The target is the small ribosomal subunit protein uS3, a component of the ribosome's small subunit. The site combines two kinds of chemistry. Lys51, Arg99, Arg102, Arg106 and Lys112 make it strongly basic, while Leu54, Ile108 and Tyr116 offer nonpolar and aromatic surface between those charges. A binder therefore has to supply acids where the target is positive and greasy side chains where it is not, without confusing the two.

Target sequence: MMAVERIFVREGIKEADLQEYLRKKFEHAGYSRAEIERTPIGTRIIIYAYKPGLIIGRSGRKIDELVDEIKQKFRIENPLIDVREVINPYLDANIVARRIARAIERGINYKKVALYYLSQIMKAGAIGALIVISGKIMGKERSRRVKFKDGFIATSGEYAERLVDRAQAQALIKFGIVGVEVRIMKEMPKEFIFEKKIEKGEKSEEEKGVSEENKGGAVGTTEEKAQ

The starting binder is a 92-residue minibinder that meets this surface mainly through its helix 4, with help from the following loop and helix 5.

Starting binder sequence: SLEELKMLFPFFVKPEGKERFEKIELSEETKEKLEKLKELLRKYRETGEGEDELELAADEFQELAIEDFFRQGGEAKEAPNFMAFLVKKDLQ

A model of the two together, with the target as the first chain:
Amino acid sequence: MMAVERIFVREGIKEADLQEYLRKKFEHAGYSRAEIERTPIGTRIIIYAYKPGLIIGRSGRKIDELVDEIKQKFRIENPLIDVREVINPYLDANIVARRIARAIERGINYKKVALYYLSQIMKAGAIGALIVISGKIMGKERSRRVKFKDGFIATSGEYAERLVDRAQAQALIKFGIVGVEVRIMKEMPKEFIFEKKIEKGEKSEEEKGVSEENKGGAVGTTEEKAQ
Amino acid sequence: SLEELKMLFPFFVKPEGKERFEKIELSEETKEKLEKLKELLRKYRETGEGEDELELAADEFQELAIEDFFRQGGEAKEAPNFMAFLVKKDLQ
């Protein structure tokens, strides 16, 4: 009983160490997060980053080196590494949270940073966003929690679980630790979509009409028969 | 050229002469990143390669320049205008 519990704790610490290793190693490539899945034949590691080419390297050389490092450092058999792209960093909660945390560590006013990134998130096309900054802000003994919100963001169970990208980061400052939480909602729940969005019409029509299909409406056109 | 700069710094510009933007001093770290960005932009213009590195360098420069702006009294809503000013002044 006790030995089994210790084994599970040790595996959890190993995964946490791997997560932190990947985050530090690939910060320069716009690292977002890693998903680590155990399978019967090995460990699948999916890395999400803004510039995956900087992780993969020329002809996959860097990724092969990473496989060897993970095997040796973390004693993981048959690591299978996949790298996926984060298209817009301002719509990725992990990237934004870390950028805010870094700015706060560098002494930048937390209100200005939060408002700036909130604006950038909304300009990138988010439906809504929430940034929460907490801790001993402004050098006070008393902890505070300040929220910066724009747009619509689901707060109730199922929608918040399904449609909201959430992340946390920490800023180590002179007075202690400041927590940064970011939530980004990119899609409306389908239950909230109204007729007027669909009544923009042209998108429905455009979605229906595949371009080359319409071009193929030349589908044995008279011009082609001459040839 | 102008198309490359718009791709790297997609923001709305109100280029009215804000005298206080000229008074904002970039830190040494920010100046270093600016020079790196200029070199990468020059290489991209000549070869068409290195777009990923160029985009990351632009992003890094923007991050540090915005921090310098805030440190010196800049406001969040003015930050895009400040970046537009820097792009025109230093990158063309």
């Amino acid at each position: 009983m006790m030995a089994v519990e210790r084994i599970f704790v040790r595996e959890g610490i190993k995964e946490a160490d791997l997560q932190e290793y990947l985050r530090k190693k690939f910060e320069h490539a716009g690292y977002s997060r890693a998903e680590i899945e155990r399978t019967p034949i090995g460990t699948r590691i999916i890395i999400y980053a803004y510039k995956p080419g900087l992780i993969i390297g020329r002809s996959g050389r860097k990724i092969d080196e990473l496989v060897d490092e993970i095997k040796q450092k973390f004693r993981i058999e048959n690591p299978l590494i996949d790298v996926r792209e984060v298209i817009n960093p301002y719509l990725d909660a992990n990237i934004v949270a870390r950028r805010i945390a870094r700015a706060i560590e560098r002494g930048i006013n937390y209100k200005k940073v939060a408002l700036y990134y909130l604006s950038q998130i909304m300009k990138a096309g988010a439906i809504g966003a929430l940034i929460v900054i907490s801790g001993k802000i402004m050098g006070k003994e008393r902890s505070r929690r300040v929220k910066f919100k724009d747009g619509f963001i689901a707060t109730s169970g199922e929608y918040a679980e399904r449609l909201v990208d959430r992340a946390q980061a920490q800023a180590l400052i002179k007075f202690g630790i400041v927590g940064v939480e970011v939530r980004i909602m990119k899609e409306m729940p389908k239950e909230f979509i109204f007729e007027k969005k669909i009544e923009k019409g042209e998108k429905s029509e455009e979605e229906k009409g595949v371009s080359e299909e319409n071009k193929g409406g030349a589908v044995g056109t008279t011009e082609e028969k001459a040839q | 050229s102008l198309e490359e700069l718009k791709m790297l710094f997609p923001f709305f510009v109100k280029p009215e002469g804000k005298e206080r933007f000229e008074k904002i001093e970039l830190s040494e770290e920010t100046k270093e990143k600016l020079e790196k960005l200029k070199e990468l932009l020059r290489k991209y213009r000549e070869t068409g390669e290195g777009e990923d590195e160029l985009e990351l360098a632009a992003d890094e420069f923007q991050e540090l320049a915005i921090e310098d702006f805030f440190r010196q009294g800049g406001e969040a809503k003015e930050a895009p205008n400040f970046m537009a000013f820097l792009v025109k002044k230093d990158l063309q």

Every structure and binding effect described here was computed, not measured; the effects are plausible, but they remain predictions. Each mutant below was compared with the current lead, the best design up to that point. Before reading each result, try to guess it from the chemistry.

## Mutant 1: Leu56Glu and Ala76Ser

The first mutant carried two changes. On helix 4 of the binder, Leu56 lay against the target's Tyr50, Lys51 and Leu54. On helix 5, Ala76 touched Lys112, Leu115 and Tyr116.

In our computational screen, Leu56Glu with Ala76Ser was predicted to weaken binding severely, so the starting design remained the current lead. The model could not place the mutant reliably, so no new contacts can be read. Glutamate's charge probably suited the nonpolar contact with Leu54 poorly, though the pair was not separated.

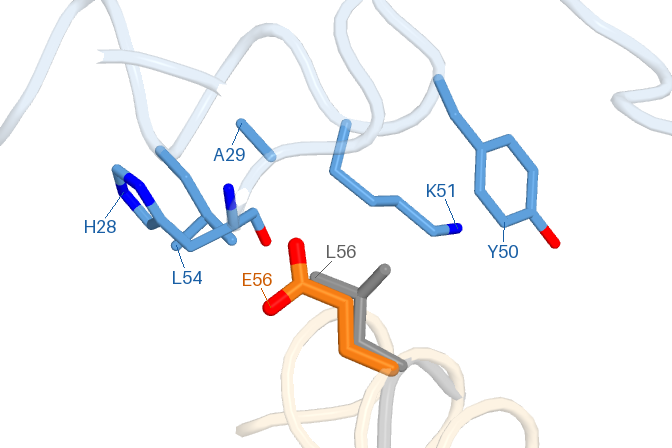
Leu56Glu laid onto the earlier design's pose, with the old side chain gray, the new one orange and target residues Tyr50, Lys51 and Leu54 among those in blue. The close-ups each come from a single predicted structure, whose polar contacts are dashed; some don't hold up in repeat predictions, and the text doesn't count them.

## Mutant 2: Asp52Glu and Leu56Glu

Asp52 sat one helical turn before Leu56 and formed a salt bridge with the target's Lys51. Here it became the longer acid glutamate, while Leu56, in contact with Tyr50, Lys51 and Leu54, also became glutamate.

Due to Asp52Glu and Leu56Glu, the interaction was predicted to be badly undermined, and the lead did not change. Again no dependable placement emerged. Asp52Glu kept its negative charge, so the loss of a nonpolar side chain at 56 is the likelier cause, but this remains an inference.

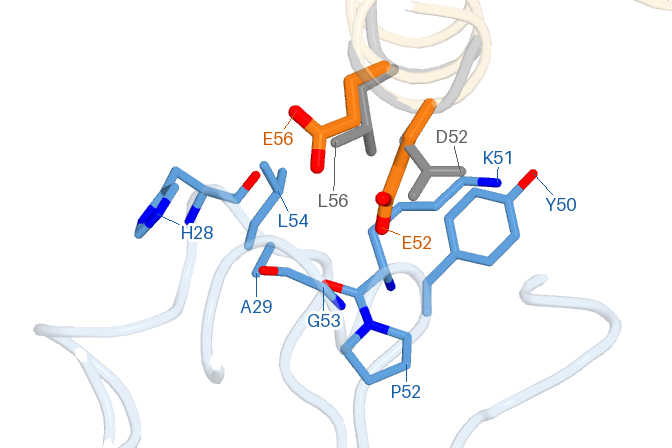
Asp52Glu and Leu56Glu laid onto the earlier design's pose, near target residues Lys51, Gly53 and Leu54.

## Mutant 3: Leu56Asp and Glu75Gln

Leu56 was changed again, this time to the shorter acid aspartate. In the loop after helix 4, Glu75, which only grazed the target's Lys112, became the neutral glutamine.

Per the run, Leu56Asp with Glu75Gln appeared to compromise binding by a wide margin; the current lead stood. The predicted complex was too uncertain to yield contacts. Aspartate, like glutamate, is charged and could not replace leucine's nonpolar surface, which may account for the loss.

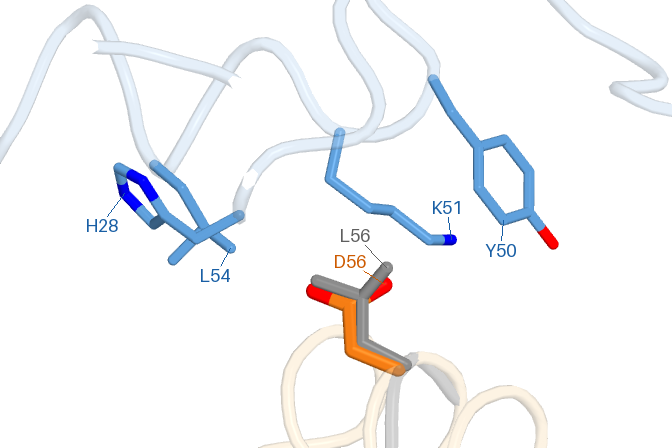
Leu56Asp laid onto the earlier design's pose, with target residues Tyr50, Lys51 and Leu54.

## Mutant 4: Gln62Val and Gly73Glu

Gln62, midway along helix 4, hydrogen-bonded to the target's Tyr116. It became valine, which cannot make that bond through its side chain. Gly73, in the loop and lightly touching Lys112, became glutamate.

Think of Gln62Val plus Gly73Glu as a large predicted downgrade to binding; neither change was kept. The pose was not trustworthy, and the contacts do not show which change did the harm.

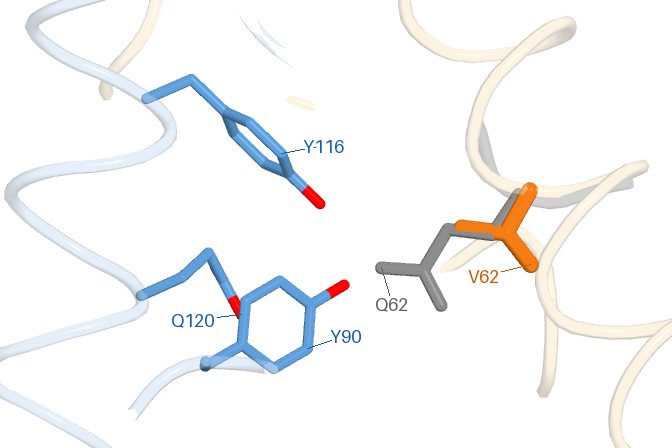
Gln62Val beside target residues Tyr90, Tyr116 and Gln120.

## Mutant 5: Asp59Ser and Gln62Met

Asp59, on helix 4, formed a salt bridge with the target's Arg99. Serine is smaller and uncharged. Next to it in the interface, Gln62 and its hydrogen bond to Tyr116 gave way to methionine.

Upon Asp59Ser and Gln62Met, the complex was predicted to form about as readily as before, so the lead was retained. Ser59 hydrogen-bonded to Arg99, whereas Met62 had no steady contact with the target. Serine's polarity may have preserved enough of the interaction with Arg99 to offset the lost charge.

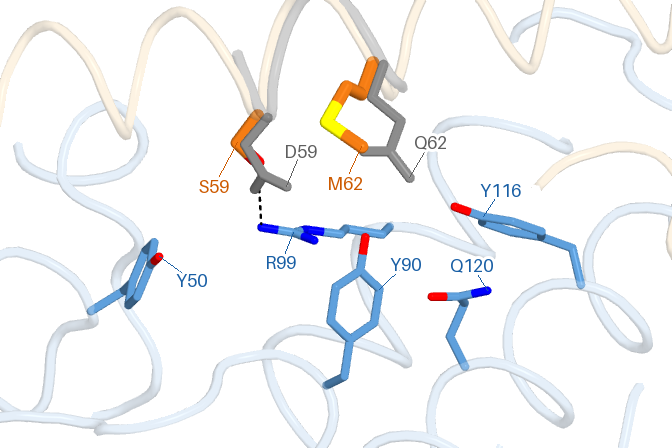
Asp59Ser and Gln62Met near target residues Arg99 and Tyr116.

## Mutant 6: Leu56His and Glu67Leu

Leu56, against Tyr50, Lys51 and Leu54, became histidine, which is aromatic but polar. Farther along helix 4, Glu67 touched Ala103 and Ile108 and formed a salt bridge with Arg106; it became leucine.

With Leu56His and Glu67Leu in the sequence, affinity was expected to be much lower, and the lead stayed in place. No firm binding arrangement was found. Leucine has no charge to pair with Arg106, a probable contributor, though histidine's share cannot be separated.

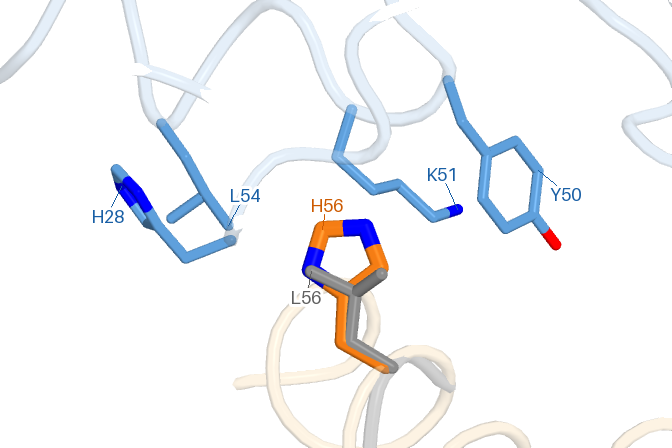
Leu56His laid onto the earlier design's pose, with target residues Tyr50, Lys51 and Leu54.

## Mutant 7: Leu56Gln and Glu67Asp

The same two positions changed again. Leu56 became glutamine, polar but uncharged, and Glu67 became aspartate, which keeps the negative charge on a shorter side chain. The contacts at stake were those with Tyr50, Lys51 and Leu54, and with Ala103, Arg106 and Ile108.

In our computational screen, Leu56Gln with Glu67Asp was predicted to weaken binding greatly; the lead was unchanged. The mutant's position on the target could not be modelled with confidence. Glutamine's polarity was probably a poor substitute for leucine here, even without a charge.

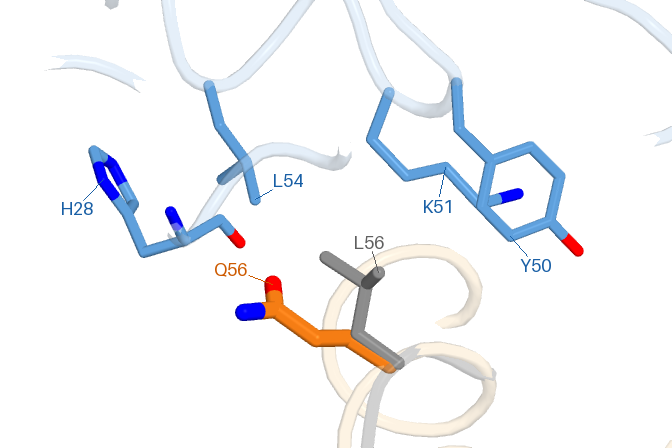
Leu56Gln laid onto the earlier design's pose, with target residues Tyr50, Lys51 and Leu54.

## Mutant 8: Phe11Glu and Gly73Pro

Two loop residues changed. Phe11 lightly touched the target's Lys123 and became glutamate. Gly73, close to Lys112 but scarcely in contact, became the rigid proline.

Due to Phe11Glu and Gly73Pro, the interaction was predicted to be heavily undermined, and neither change was adopted. No reliable pose was available. An acid near Lys123 should be favorable by charge alone, so the contacts leave this result unexplained.

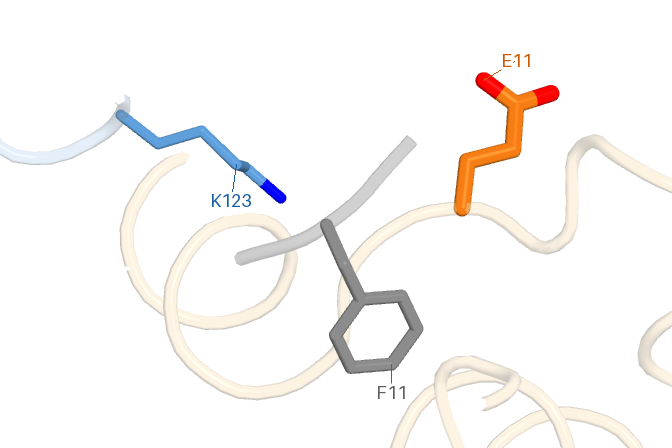
Phe11Glu laid onto the earlier design's pose, near target residue Lys123.

## Mutant 9: Ile66Glu and Glu67Trp

These neighbors on helix 4 had different roles. Ile66 lay against the target's Tyr116; Glu67 paired with Arg106 and touched Ala103 and Ile108. The changes put an acid at 66 and a large aromatic residue at 67.

Per the run, Ile66Glu with Glu67Trp appeared to compromise binding strongly, so the lead held. The model did not settle on a convincing complex. The pair removed a nonpolar side chain facing Tyr116 and an acid facing Arg106, and either loss could plausibly have contributed.

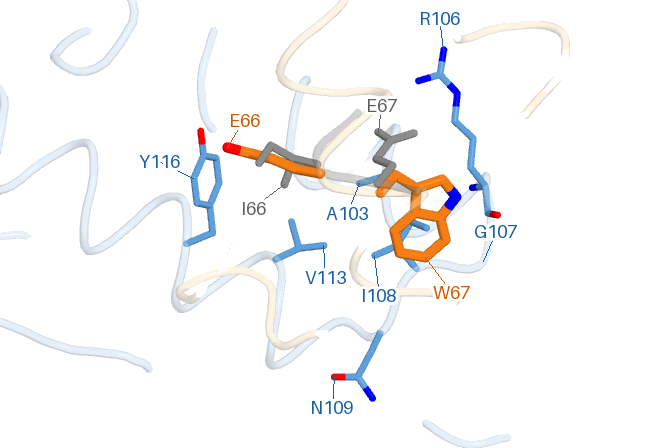
Ile66Glu and Glu67Trp laid onto the earlier design's pose, with target residues Arg106, Ile108 and Tyr116 among those drawn.

## Mutant 10: Met7Phe and Asp90Ile

Met7, on helix 1, and Asp90, on helix 5, had no steady contact with the target. They became phenylalanine and isoleucine.

Think of Met7Phe plus Asp90Ile as a predicted upgrade to binding, and a clear one: this mutant became the current lead. Neither new side chain touched the target steadily. Elsewhere, the Arg71 side chain gained a hydrogen bond to the backbone of Arg106, despite the like charges nearby, and Glu67 lost its contact with Ala103. These shifts do not firmly explain the gain.

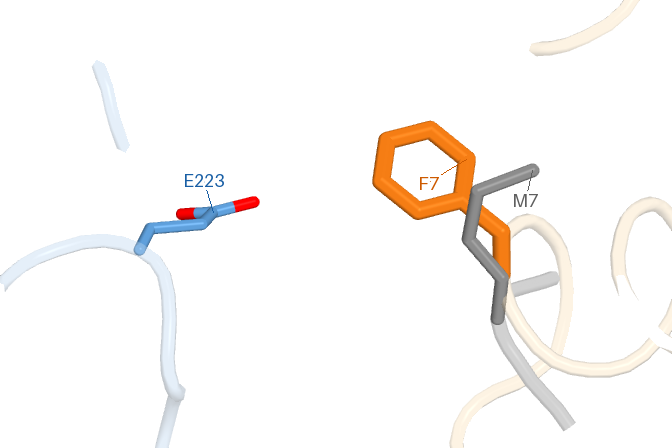
Met7Phe, with target residue Glu223.

## Mutant 11: Leu56Ala and Glu63Arg

In the new lead, Leu56 lay against Ala29, Tyr50 and Lys51. It became alanine, still nonpolar but much smaller. Glu63, on the same helix, formed salt bridges with Arg99 and Arg102 and became arginine.

Upon Leu56Ala and Glu63Arg, the complex was predicted to form far less readily, and the lead was kept. Its pose was unreliable. Arginine at 63 would have faced two target arginines, so charge repulsion is a likely part of the cause, alongside the smaller side chain at 56.

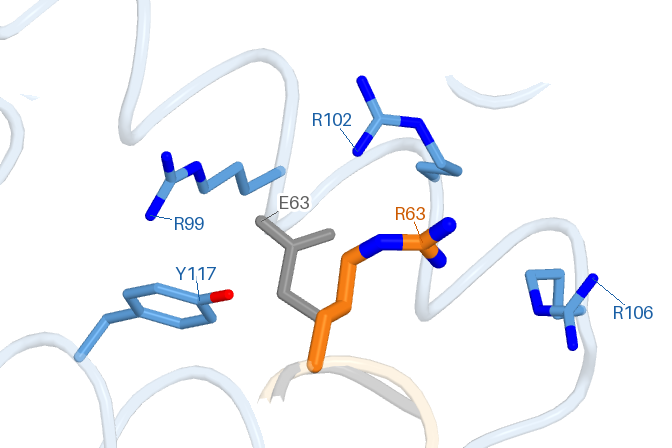
Glu63Arg laid onto the earlier design's pose, with target residues Arg99 and Arg102 among those drawn.

## Mutant 12: Asp52Thr and Glu75Asp

Asp52 touched Lys51 and Leu54 and held a salt bridge with Lys51. It became threonine, polar but uncharged. Glu75, just brushing Lys112, became the shorter aspartate.

With Asp52Thr and Glu75Asp in the sequence, affinity was expected to be much lower; the lead did not move. Thr52 still touched Lys51 and Leu54, but the salt bridge was gone. Asp75 had no steady contact, and Leu56 lost Tyr50. Phe11 and Pro80 gained contacts elsewhere. The missing charge opposite Lys51 is a reasonable, unproven explanation.

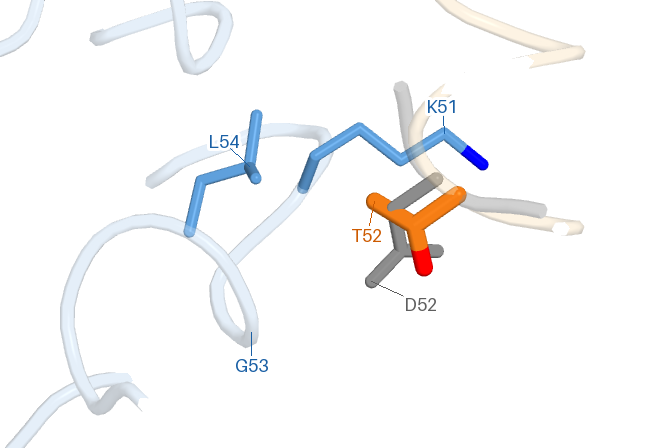
Asp52Thr beside target residues Lys51, Gly53 and Leu54.

## Mutant 13: Glu55Leu and Gln62Glu

Glu55 formed a salt bridge with Lys51 and became leucine. Gln62 hydrogen-bonded to Tyr90 and Tyr116 and became glutamate, similar in size but charged.

In our computational screen, Glu55Leu with Gln62Glu was predicted to leave binding about unchanged, so the lead remained. Leu55 still touched Lys51, and Glu62 kept both tyrosine hydrogen bonds. Glu63 lost its salt bridge with Arg99, while Phe11 gained contacts with Lys123 and Ala124. The retained contacts at 55 and 62 may explain the small net effect.

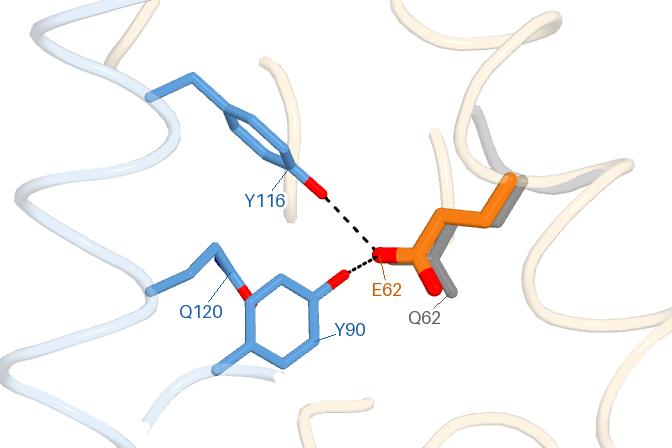
Gln62Glu beside target residues Tyr90, Tyr116 and Gln120.

## Mutant 14: Glu51Lys and Asp52Glu

At the start of helix 4, Glu51 had no steady contact with the target and became lysine, reversing its charge. Its neighbor Asp52, which touched Lys51 and Leu54 and formed a salt bridge with Lys51, became glutamate.

Due to Glu51Lys and Asp52Glu, the interaction was predicted to be reinforced, and the mutant became the current lead. Lys51 of the binder still touched nothing steadily. Glu52 kept contact with the target's Lys51, exchanging the salt bridge for a side-chain hydrogen bond to the backbone of Gly53. Glutamate's extra length may have allowed this, but the pair was not separated.

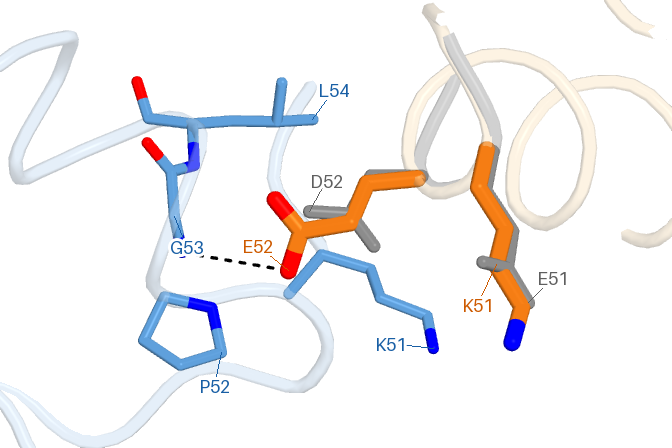
Glu51Lys and Asp52Glu near target residues Lys51, Gly53 and Leu54.

## Mutant 15: Asp59Gln and Glu67Pro

Asp59, paired with Arg99, became the longer, neutral glutamine. Glu67, paired with Arg106 and touching Ala103 and Ile108, became proline.

Per the run, Asp59Gln with Glu67Pro appeared to compromise binding drastically, so the lead was retained. No pose could be trusted. The mutant removed two acids that faced arginines, which probably counted against it.

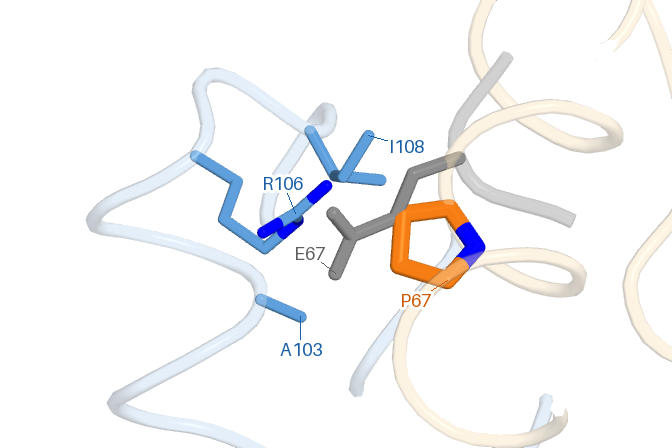
Glu67Pro beside target residues Ala103, Arg106 and Ile108.

## Mutant 16: Glu53Asp and Arg71Gln

Glu53 touched the target's Leu54 and became the shorter aspartate. Arg71, near the end of helix 4, touched Ile108 and became the uncharged glutamine.

Think of Glu53Asp plus Arg71Gln as a predicted near-neutral edit for binding; the lead was not replaced. Asp53 made only slight contact with Leu54, while Gln71 still rested against Ile108. That preserved contact may be why little changed.

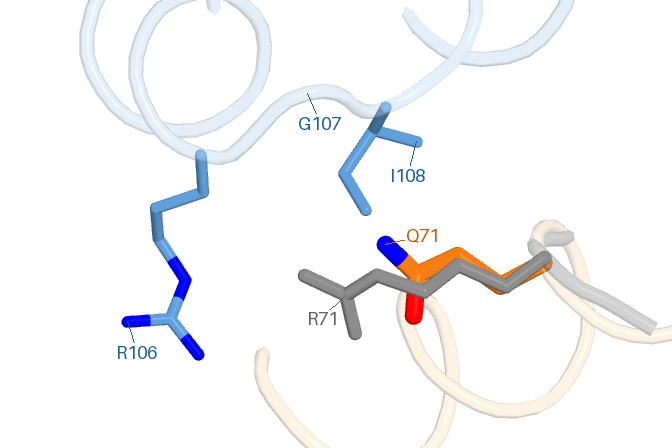
Arg71Gln beside target residues Arg106, Gly107 and Ile108.

## Mutant 17: Asp59Asn and Glu67Arg

Asp59 became asparagine, close in size but without the charge that paired with Arg99. Glu67 became arginine, placing a positive charge where an acid had met Arg106.

Upon Asp59Asn and Glu67Arg, the complex was predicted to form far less readily, and the lead survived. The modelled placement was too doubtful to interpret. Repulsion between Arg67 and the target's Arg106 is a likely reason, with the lost charge at 59 a possible addition.

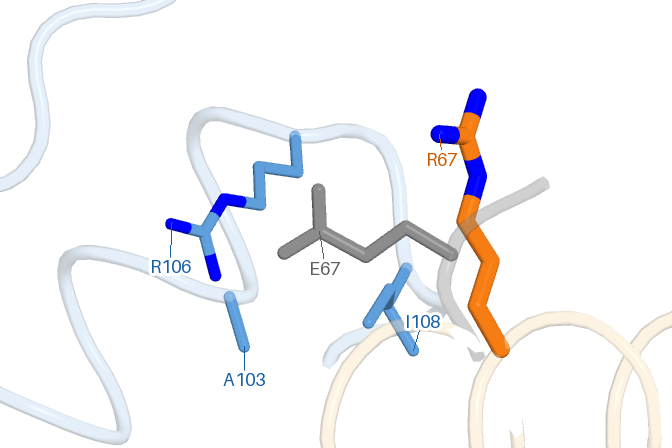
Glu67Arg beside target residues Ala103, Arg106 and Ile108.

## Mutant 18: Phe11Asn and Ala76Ser

In the current lead, Phe11 had no steady target contact; it became the polar asparagine. Ala76, on helix 5, touched Lys112, Leu115 and Tyr116 and became serine, a change previously seen only beside Leu56Glu.

With Phe11Asn and Ala76Ser in the sequence, affinity was expected to be higher, and the mutant became the current lead. Asn11 still made no steady contact. The Ser76 side chain hydrogen-bonded to the backbone of Lys112 and kept contact with Leu115 and Tyr116, while Glu67 lost Ala103. Serine's small polar group may have helped, though Asn11's contribution is unknown.

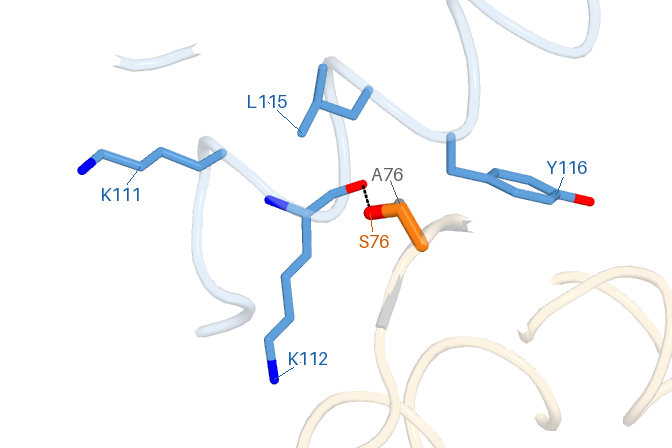
Ala76Ser beside target residues Lys112, Leu115 and Tyr116.

## The final design

Mutant 18 was the best design overall, predicted to bind far better than the starting binder. It combined Met7Phe, Phe11Asn, Glu51Lys, Asp52Glu, Ala76Ser and Asp90Ile.

Final binder sequence: SLEELKFLFPNFVKPEGKERFEKIELSEETKEKLEKLKELLRKYRETGEGKEELELAADEFQELAIEDFFRQGGESKEAPNFMAFLVKKILQ

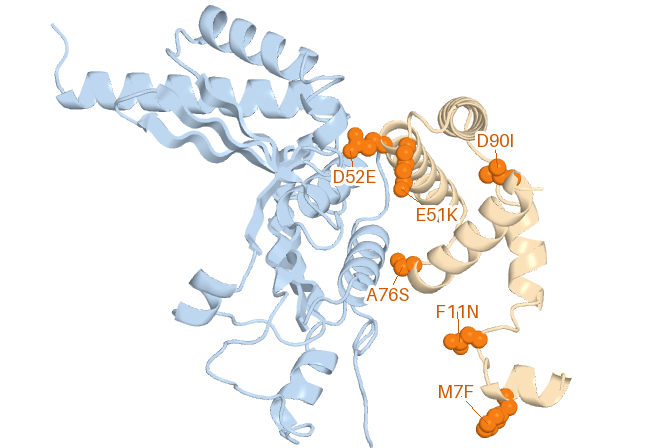
The whole final complex, with the target pale blue, the binder pale orange and the side chains that differ from the start shown as orange spheres.

## What this site asks of a binder

The predictions favor a helix that alternates nonpolar and acidic contacts. Position 56 calls for a sizeable nonpolar side chain: leucine outperformed glutamate, aspartate, histidine, glutamine and alanine, although each came with a second change. Isoleucine at 66 suits Tyr116, and its one tested replacement, glutamate, failed in company.

Position 67 favors glutamate opposite Arg106. Leucine, aspartate, tryptophan, proline and arginine all fared much worse, again always in pairs, so both charge and length seem to matter. Glutamate at 63 fits Arg99 and Arg102, and arginine there is best avoided. Aspartate at 59 pairs with Arg99, yet serine was tolerated alongside Met62.

Near Lys51, position 52 favors an acid, with glutamate in the best design. Positions 53, 55, 62 and 71 look more forgiving, since some paired replacements there changed little. Serine at 76 is favored for its contact with Lys112. Glycine at 73 is the cautious choice, as both replacements accompanied large losses. Phe70 and Gly74, never varied, also hydrogen-bond to Lys112 through their own backbones.

Above all, the predictions advise against polar groups at 56 and positive charges facing the arginines. The gains that came with changes at 7, 11, 51 and 90, which made no steady contact, remain unexplained.